Q: A phenylalanine on a short helix stands out among the leucines and isoleucines at this site on a putative U2 small nuclear ribonucleoprotein from Eimeria.

The target sequence is: MRLTIELILQAPQYKSPSQNWTLNLRGCQLDTIENLGATGDFFEGLDLSDNQIIKLNNFPPLYRLNSLIVCNNRVTRIAPDLMTFLPNLESLILTNNRIEHLVDLIPLFQGEDN

The starting minibinder, 94 residues long, is: QSLLKGAKRKVVVNLIGGPPILIIVPDPSVKITSMEEKDGVITITLNSGTTLVFDKSENKDDEAPIFSLSKDEDKVDKLEYDKDKNPIDLELLN

Structure prediction before any mutation:
């Protein structure tokens, strides 16, 4: 299933215990990340858990996003430029995915020089 | 302009068939230049030239190793994991 603008606009929103406005896209049978520009960069948290996402890519600039939850997916690849689009990300959960080698994680730890 | 300088980054991840691990990056200036796994031994090299070595074969399945890239011990409370190895309370990563 694709992540449509309509799905994003209808998704539940909640304020986490850490006072993070969080968009709930858990369990939407998503296989791709796309159209997240429809969030308007309002959210500090994004819950993509329990989907079928294969690649962690296609993020627009999201400067407010500090917490990204992607557990129980099928992620095998992380875009080399991911942190360019998520420069203020403080927390990332990638448990129970399909990551085979530690070197596949290197994009998460190579920041853009600003 | 960056509004958040020195922000700590915490990544919880497991490789296929492996236990969850917590990697803590103390600030954006700390980067990983290489990560290598050989015979259950993980070697992480930082842009400072520092090398961190971790032997996965010595960990028990119910223990989550912590890879702090900081010279100081982190004050992060121990993470709790459910039976599917997902963190139970993600707010403890802050």
């Amino acid at each position: 299933m694709r992540l449509t603008i309509e799905l994003i606009l209808q998704a539940p929103q909640y304020k986490s215990p850490s006072q993070n406005w969080t968009l709930n896209l858990r369990g939407c049978q998503l296989d791709t990340i796309e159209n997240l520009g429809a969030t308007g960069d309002f959210f500090e948290g994004l819950d993509l858990s329990d989907n079928q996402i294969i690649k962690l890519n296609n993020f627009p600039p999201l400067y407010r996003l500090n917490s990204l939850i992607v557990c129980n997916n099928r992620v095998t690849r992380i875009a080399p430029d991911l942190m360019t689009f998520l420069p203020n990300l403080e927390s990332l959960i990638l448990t129970n995915n399909r990551i085979e080698h530690l070197v596949d994680l290197i994009p998460l730890f190579q920041g853009e020089d600003n | 302009q960056s509004l958040l300088k020195g922000a700590k980054r915490k990544v919880v991840v497991n490789l296929i068939g492996g236990p969850p691990i917590l990697i803590i990056v103390p600030d954006p200036s700390v980067k990983i230049t290489s990560m290598e796994e050989k015979d259950g031994v993980i070697t992480i090299t930082l842009n400072s030239g520092t090398t961190l070595v971790f032997d996965k074969s010595e960990n028990k399945d119910d223990e989550a190793p912590i890879f702090s890239l900081s010279k100081d011990e982190d004050k992060v409370d121990k993470l709790e994991y459910d039976k599917d190895k997902n963190p139970i309370d993600l707010e403890l990563l802050n």

How do they meet?

A: The structures and every effect on binding here are computed predictions, plausible but unmeasured. The binder's first strand pairs with the target, K10 and V12 making backbone hydrogen bonds to target E90, L92 and L94. In the following loop, binder L15 and I16 cover target R98 through L102. Binder V11, I23, V25 and I32 surround that phenylalanine, F109, while binder M35 lies against the target's helical L102 and I106. Each round mutates the template, the best design so far.

Q: What does L15->F + I21->Q + E91->A do?

A: Predicted affinity is much lower. In the template, binder L15 rests on target I99, H101 and L102, binder I21 grazes target L102, and binder E91 hydrogen-bonds to target S16. The variant has no reliable placement, so its contacts cannot identify a cause.

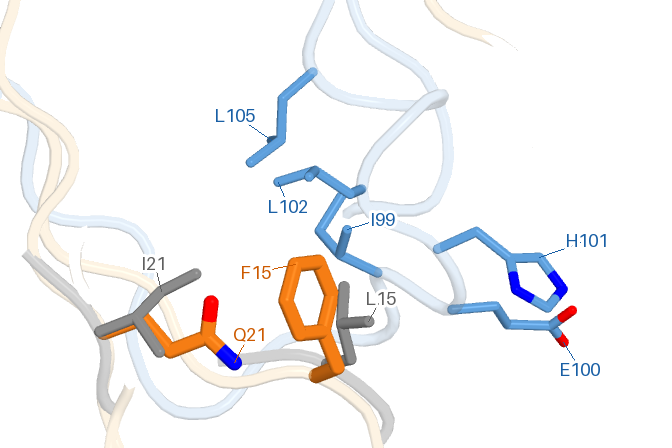
L15->F + I21->Q near target I99, H101 and L102, with old side chains gray, new ones orange and target residues blue. In every panel, a dashed line is a polar contact in that particular model; the discussion ignores those that don't recur across predictions.

Q: And V12->L + L15->K + N59->L?

A: Predicted affinity is higher, and this becomes the template. Binder L12 keeps the strand pairing and contact with target T95. Binder K15 still touches target I99 and L102, presumably through its hydrocarbon stem, and binder I32 gains target I106. Loop position 59 has no steady target contact. No single mutation can take the credit.

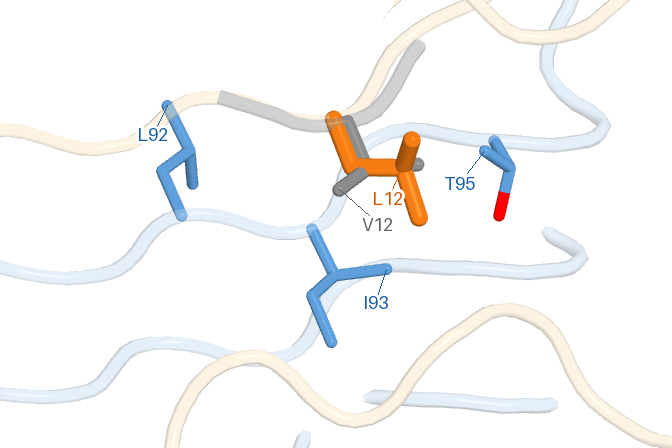
V12->L beside target L92, I93 and T95.

Q: How does K10->Y + L12->V + S34->G fare?

A: It lowers predicted affinity. Binder positions 10 and 12 lose their backbone bonds to the target, and binder K15 leaves target I99 and L102. Disrupted strand pairing is a likely cause, although valine at 12 pairs normally in the starting design.

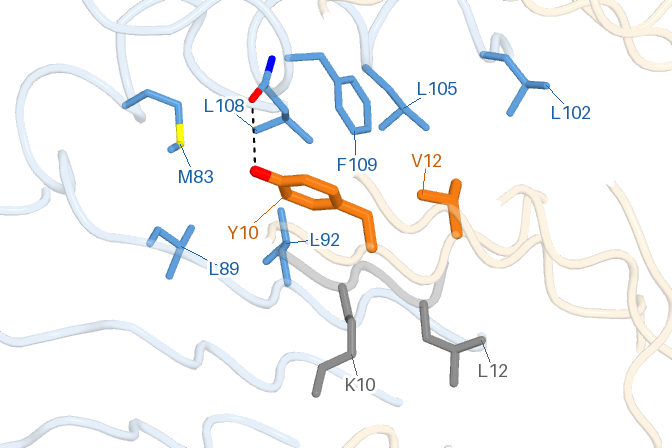
L12->V + K10->Y with target M83, L89 and L92, the old binder overlaid on the new pose.

Q: What about K10->N + P87->Q + E91->T?

A: This round has far lower predicted affinity. Binder N10 preserves the pairing, but the binder's last loop lets go: position 87 loses target C71, position 91 loses hydrogen bonds to target S16, S18 and S67, and binder L90 leaves target I93. Together those losses may contribute.

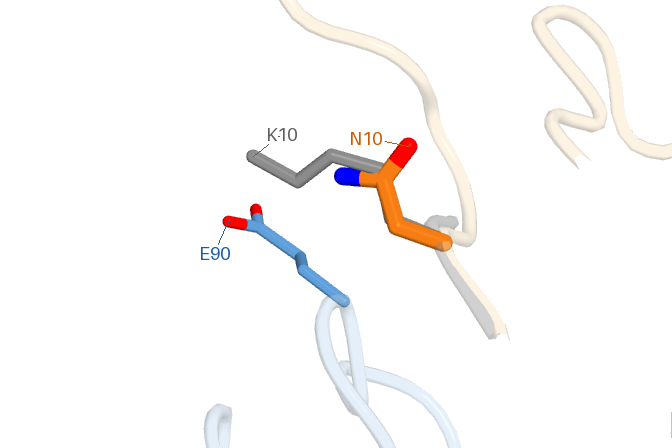
K10->N next to target E90.

Q: What comes of K10->H + I23->G + K31->I?

A: Much lower predicted affinity, with no dependable pose. In the template, binder I23 touches target F109, and binder K31 meets target Q110 and G111. Glycine removes a hydrophobic side chain and tends to destabilize strands, making position 23 a plausible but unproven cause.

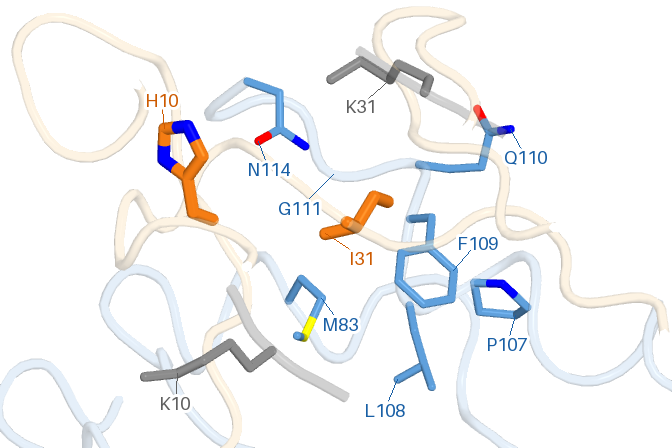
K31->I + K10->H with target M83, F109, Q110 and G111, the variant overlaid on the template's pose.

Q: And K8->Y + K15->D + M35->I?

A: Predicted affinity is far lower. Binder D15 only brushes target I99, and its neighbor I16 loses the backbone bond to that residue. Binder I35 loses target L105. Short, charged aspartate probably suits this hydrophobic patch less well than lysine, though the mutations are not separated.

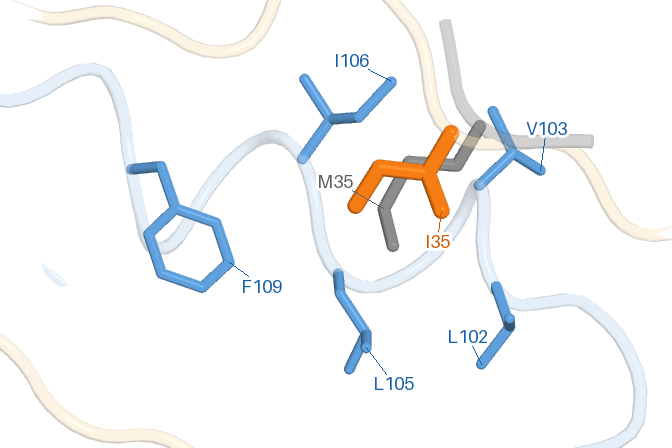
M35->I against target L102, L105, I106 and F109.

Q: How does I16->H + K31->N + E91->L compare?

A: Predicted affinity is about the same, so the template stays. Binder H16 gives up packing but keeps the backbone bond to target I99 and adds a hydrogen bond to target N97. Binder N31 retains lysine's contacts, and binder L91 trades hydrogen bonds for packing against target S91 and I93. Gains may offset losses.

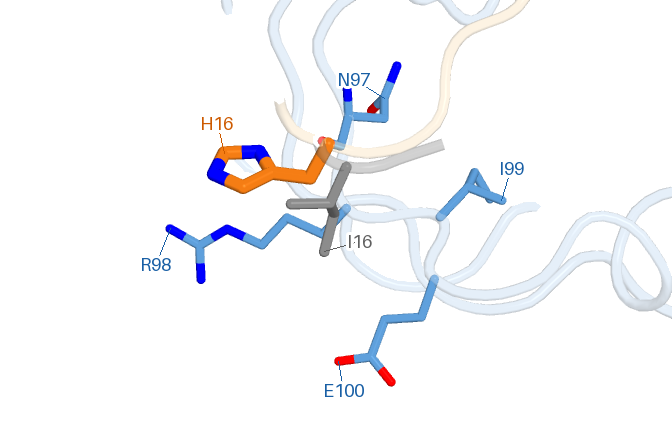
I16->H beside target N97, R98, I99 and E100.

Q: What happens with K8->Y + L12->R + I32->W?

A: Predicted affinity ends up much lower. The template's L12 lies on target T95, and its I32 on target I106 and F109. Tryptophan might be too bulky there, but the variant cannot be placed confidently enough to tell.

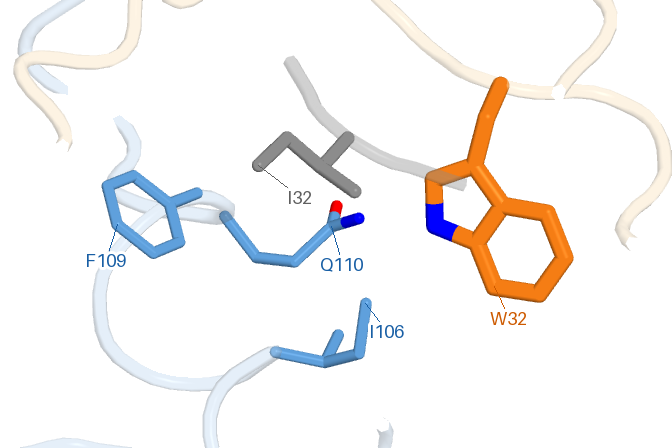
I32->W by target I106, F109 and Q110, the variant overlaid on the template's pose.

Q: And K15->L + V25->I + P65->I?

A: This gives higher predicted affinity, and all three carry forward into the new template. Binder L15 adds target E100 and H101 to its contacts with I99 and L102. On the second strand, binder I25 stays against target F109, perhaps filling the space better. Binder I65 has no steady target contact, and binder I32 loses target I106. The individual contributions are unresolved.

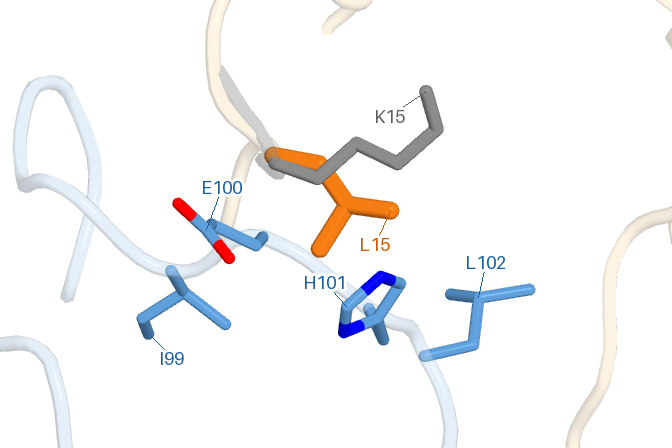
K15->L against target I99, E100, H101 and L102.

Q: What does K10->Y + L12->I + M35->L do?

A: Predicted affinity is lower. All three gain contacts: binder Y10 with target S91 and I93, binder I12 with target I93, and binder L35 with the backbone of target V103. However, binder R9 leaves target M83 and L89, and binder I32 loses its backbone bond to target F109. Those losses may outweigh the local gains.

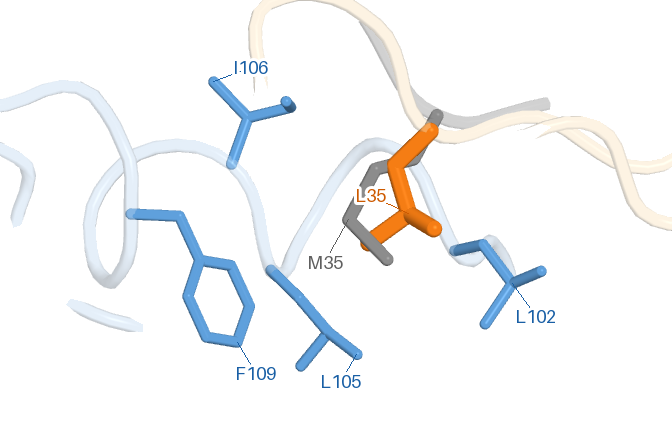
M35->L beside target L102, L105, I106 and F109.

Q: How about L12->F + M35->F + E36->D?

A: Predicted affinity hardly changes, and the template stands. Binder F12 keeps the pairing and adds target I93. Binder F35 still covers target L102, L105 and I106, losing F109 but gaining a backbone bond to V103. Binder D36 remains peripheral. Both rings seem to be accommodated.

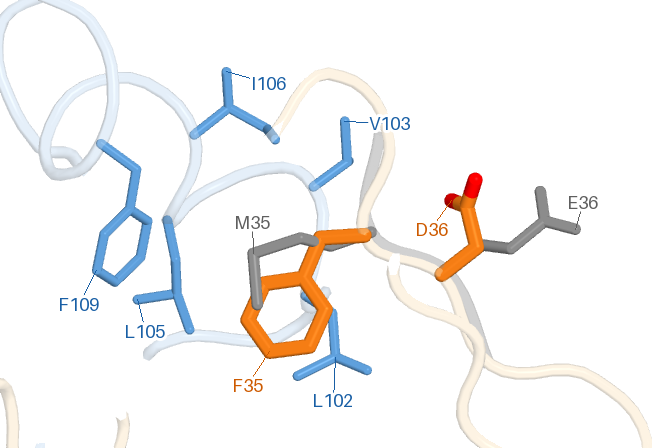
M35->F + E36->D near target L102, V103, L105 and I106.

Q: And L4->N + K10->Y + I25->M?

A: The result is lower predicted affinity. Binder loop position 4 loses target D113, while Y10 keeps the pairing and M25 still meets target F109. So little changes that the contacts leave the drop unexplained.

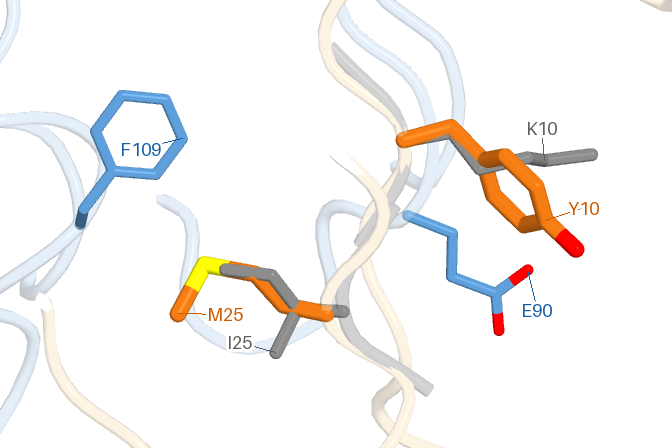
K10->Y + I25->M with target E90 and F109.

Q: What follows from Q1->Y + K10->G + I16->V?

A: Predicted affinity is lower. Binder V16 retains its backbone bond and contact with target R98 but stops packing against target I99 and E100. Binder G10 still pairs, and Y1 has no steady contact. Reduced packing or a more flexible strand could be responsible.

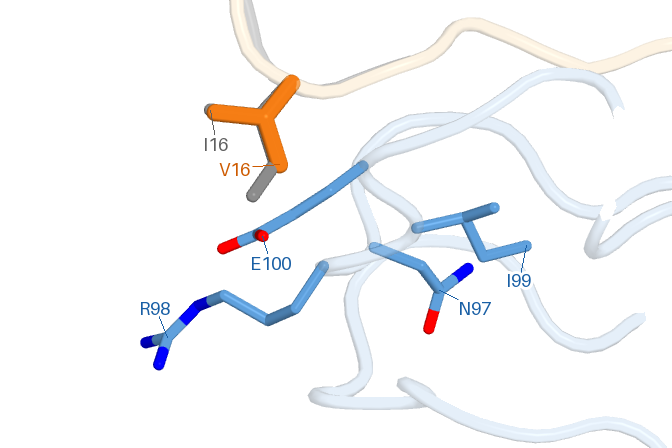
I16->V next to target R98, I99 and E100.

Q: How does L4->Y + E36->P + E37->A fare?

A: It comes out lower in predicted affinity. Binder position 4 loses target D113. Binder positions 36 and 37 only graze target L102 in the template, so proline may act by distorting the binder's third strand, since it lacks a backbone hydrogen-bond donor.

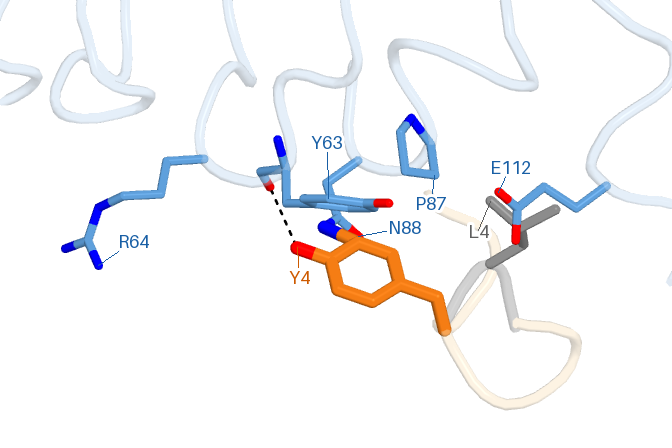
L4->Y near target Y63, P87 and N88, the old binder overlaid on the new pose.

Q: What about Q1->L + L4->Y + K8->R?

A: Predicted affinity is essentially unchanged, and the template is kept. Binder position 4 swaps target D113 for target P87, whose backbone also accepts a hydrogen bond from binder R9. Binder positions 1 and 8 remain marginal. Tolerance of Y4 here suggests that the previous round's drop comes from its strand mutations.

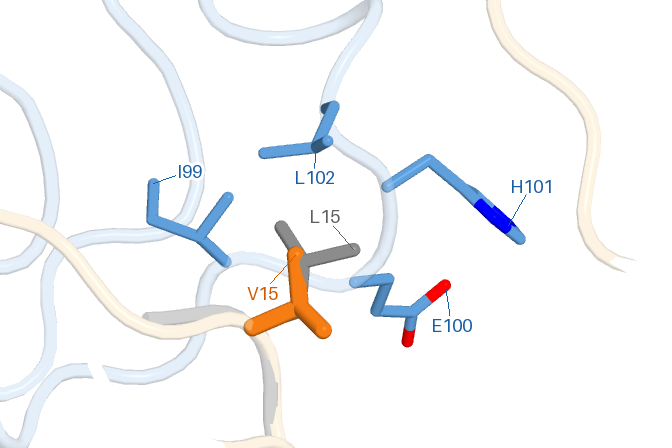
L15->V with target I99, E100, H101 and L102.

Q: That last mutation set leaves position 15 alone. What does L15->V + M35->S + I42->L do?

A: Predicted affinity is lower, and the pose shifts. Binder V15 and L42 keep their partners, but binder S35 reaches only target L102, abandoning L105, I106 and F109. Binder V11 also leaves target F109, and binder I32 loses its backbone bond there. Small, polar serine probably covers the hydrophobic helix poorly.

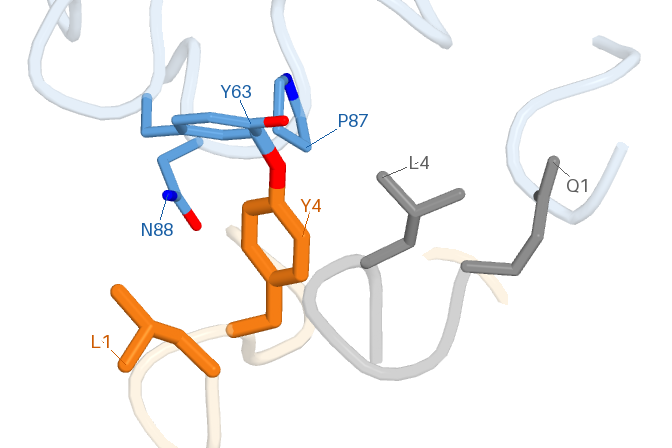
L4->Y + Q1->L with target Y63, P87 and N88, the old binder overlaid on the new pose.

Q: And I16->F + I21->Q + M35->L?

A: Predicted affinity is much lower. Binder F16 stops packing against target I99, binder Q21 loses its faint touch on target L102, and binder L35 exchanges target L105 and F109 for V103. Poorer hydrophobic fit may contribute. I21->Q also appears in the first round's large drop, but is never tested alone.

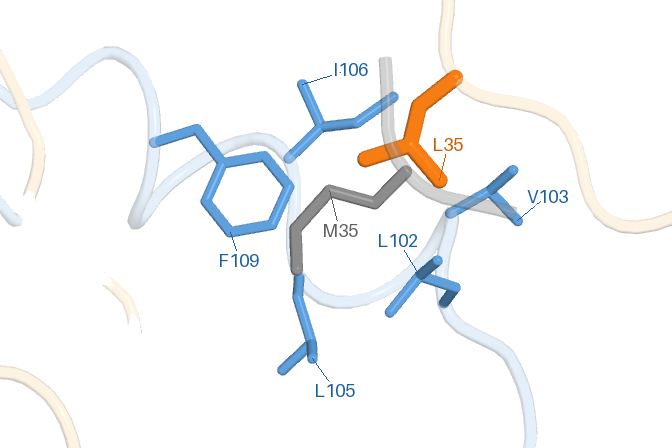
M35->L near target L102, V103, I106 and F109.

Q: What happens with K10->R + N14->L + N86->V?

A: That gives far lower predicted affinity. Binder R10 still pairs, and binder L14 and V86 both touch target T95. But position 14 loses its hydrogen bond to the backbone of target N96, binder L15 leaves target E100 and H101, and binder R9 loses its bond to target L89. Asparagine may position the loop in a way leucine cannot.

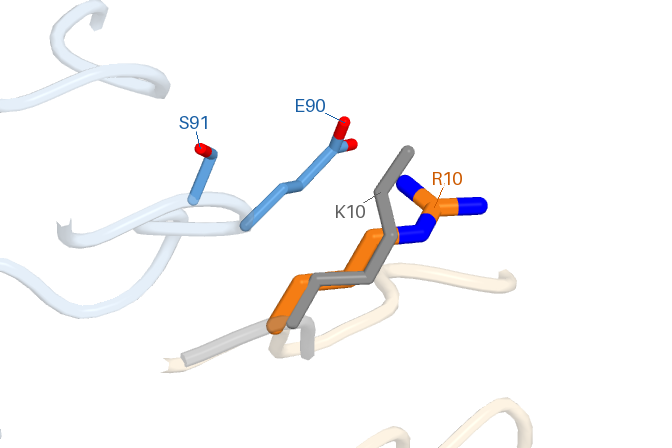
K10->R beside target E90 and S91.

Q: Which design is best overall?

A: The one carrying V12->L + V25->I + N59->L + P65->I, with position 15 back at leucine. Its predicted affinity is far higher than the starting design's, and its interface is confidently modelled.

Its sequence is: QSLLKGAKRKVLVNLIGGPPILIIIPDPSVKITSMEEKDGVITITLNSGTTLVFDKSELKDDEAIIFSLSKDEDKVDKLEYDKDKNPIDLELLN

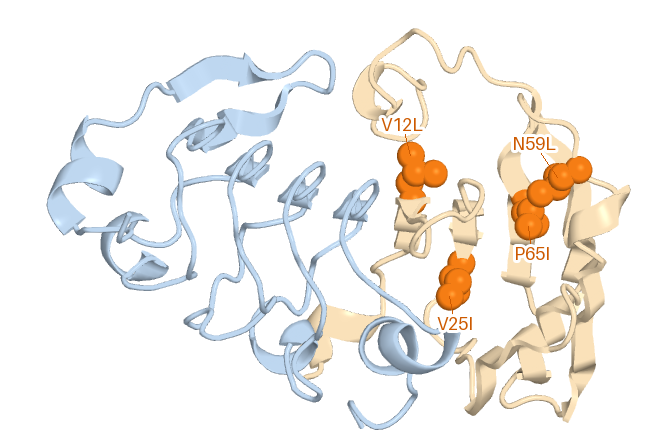
The whole final complex, target pale blue and binder pale orange, with side chains that differ from the start as orange spheres.

Q: What does this target want from a binder?

A: The predictions favor a strand whose positions 10 and 12 pair with target E90, L92 and L94, flanked by binder R9 and N14 hydrogen-bonding to the target backbone. Position 12 accommodates valine, leucine or phenylalanine. Every round replacing K10 has lower predicted affinity, although other mutations always accompany it.

They also favor hydrophobic cover: binder L15 and I16 around target I99, binder V11, I23, I25 and I32 around target F109, binder I42 on target L102, and methionine or phenylalanine at binder position 35 along the helix. They argue against aspartate at 15, serine at 35, glutamine at 21, leucine at 14, and glycine or proline in the binder's strands, with each warning inferred from combined mutations.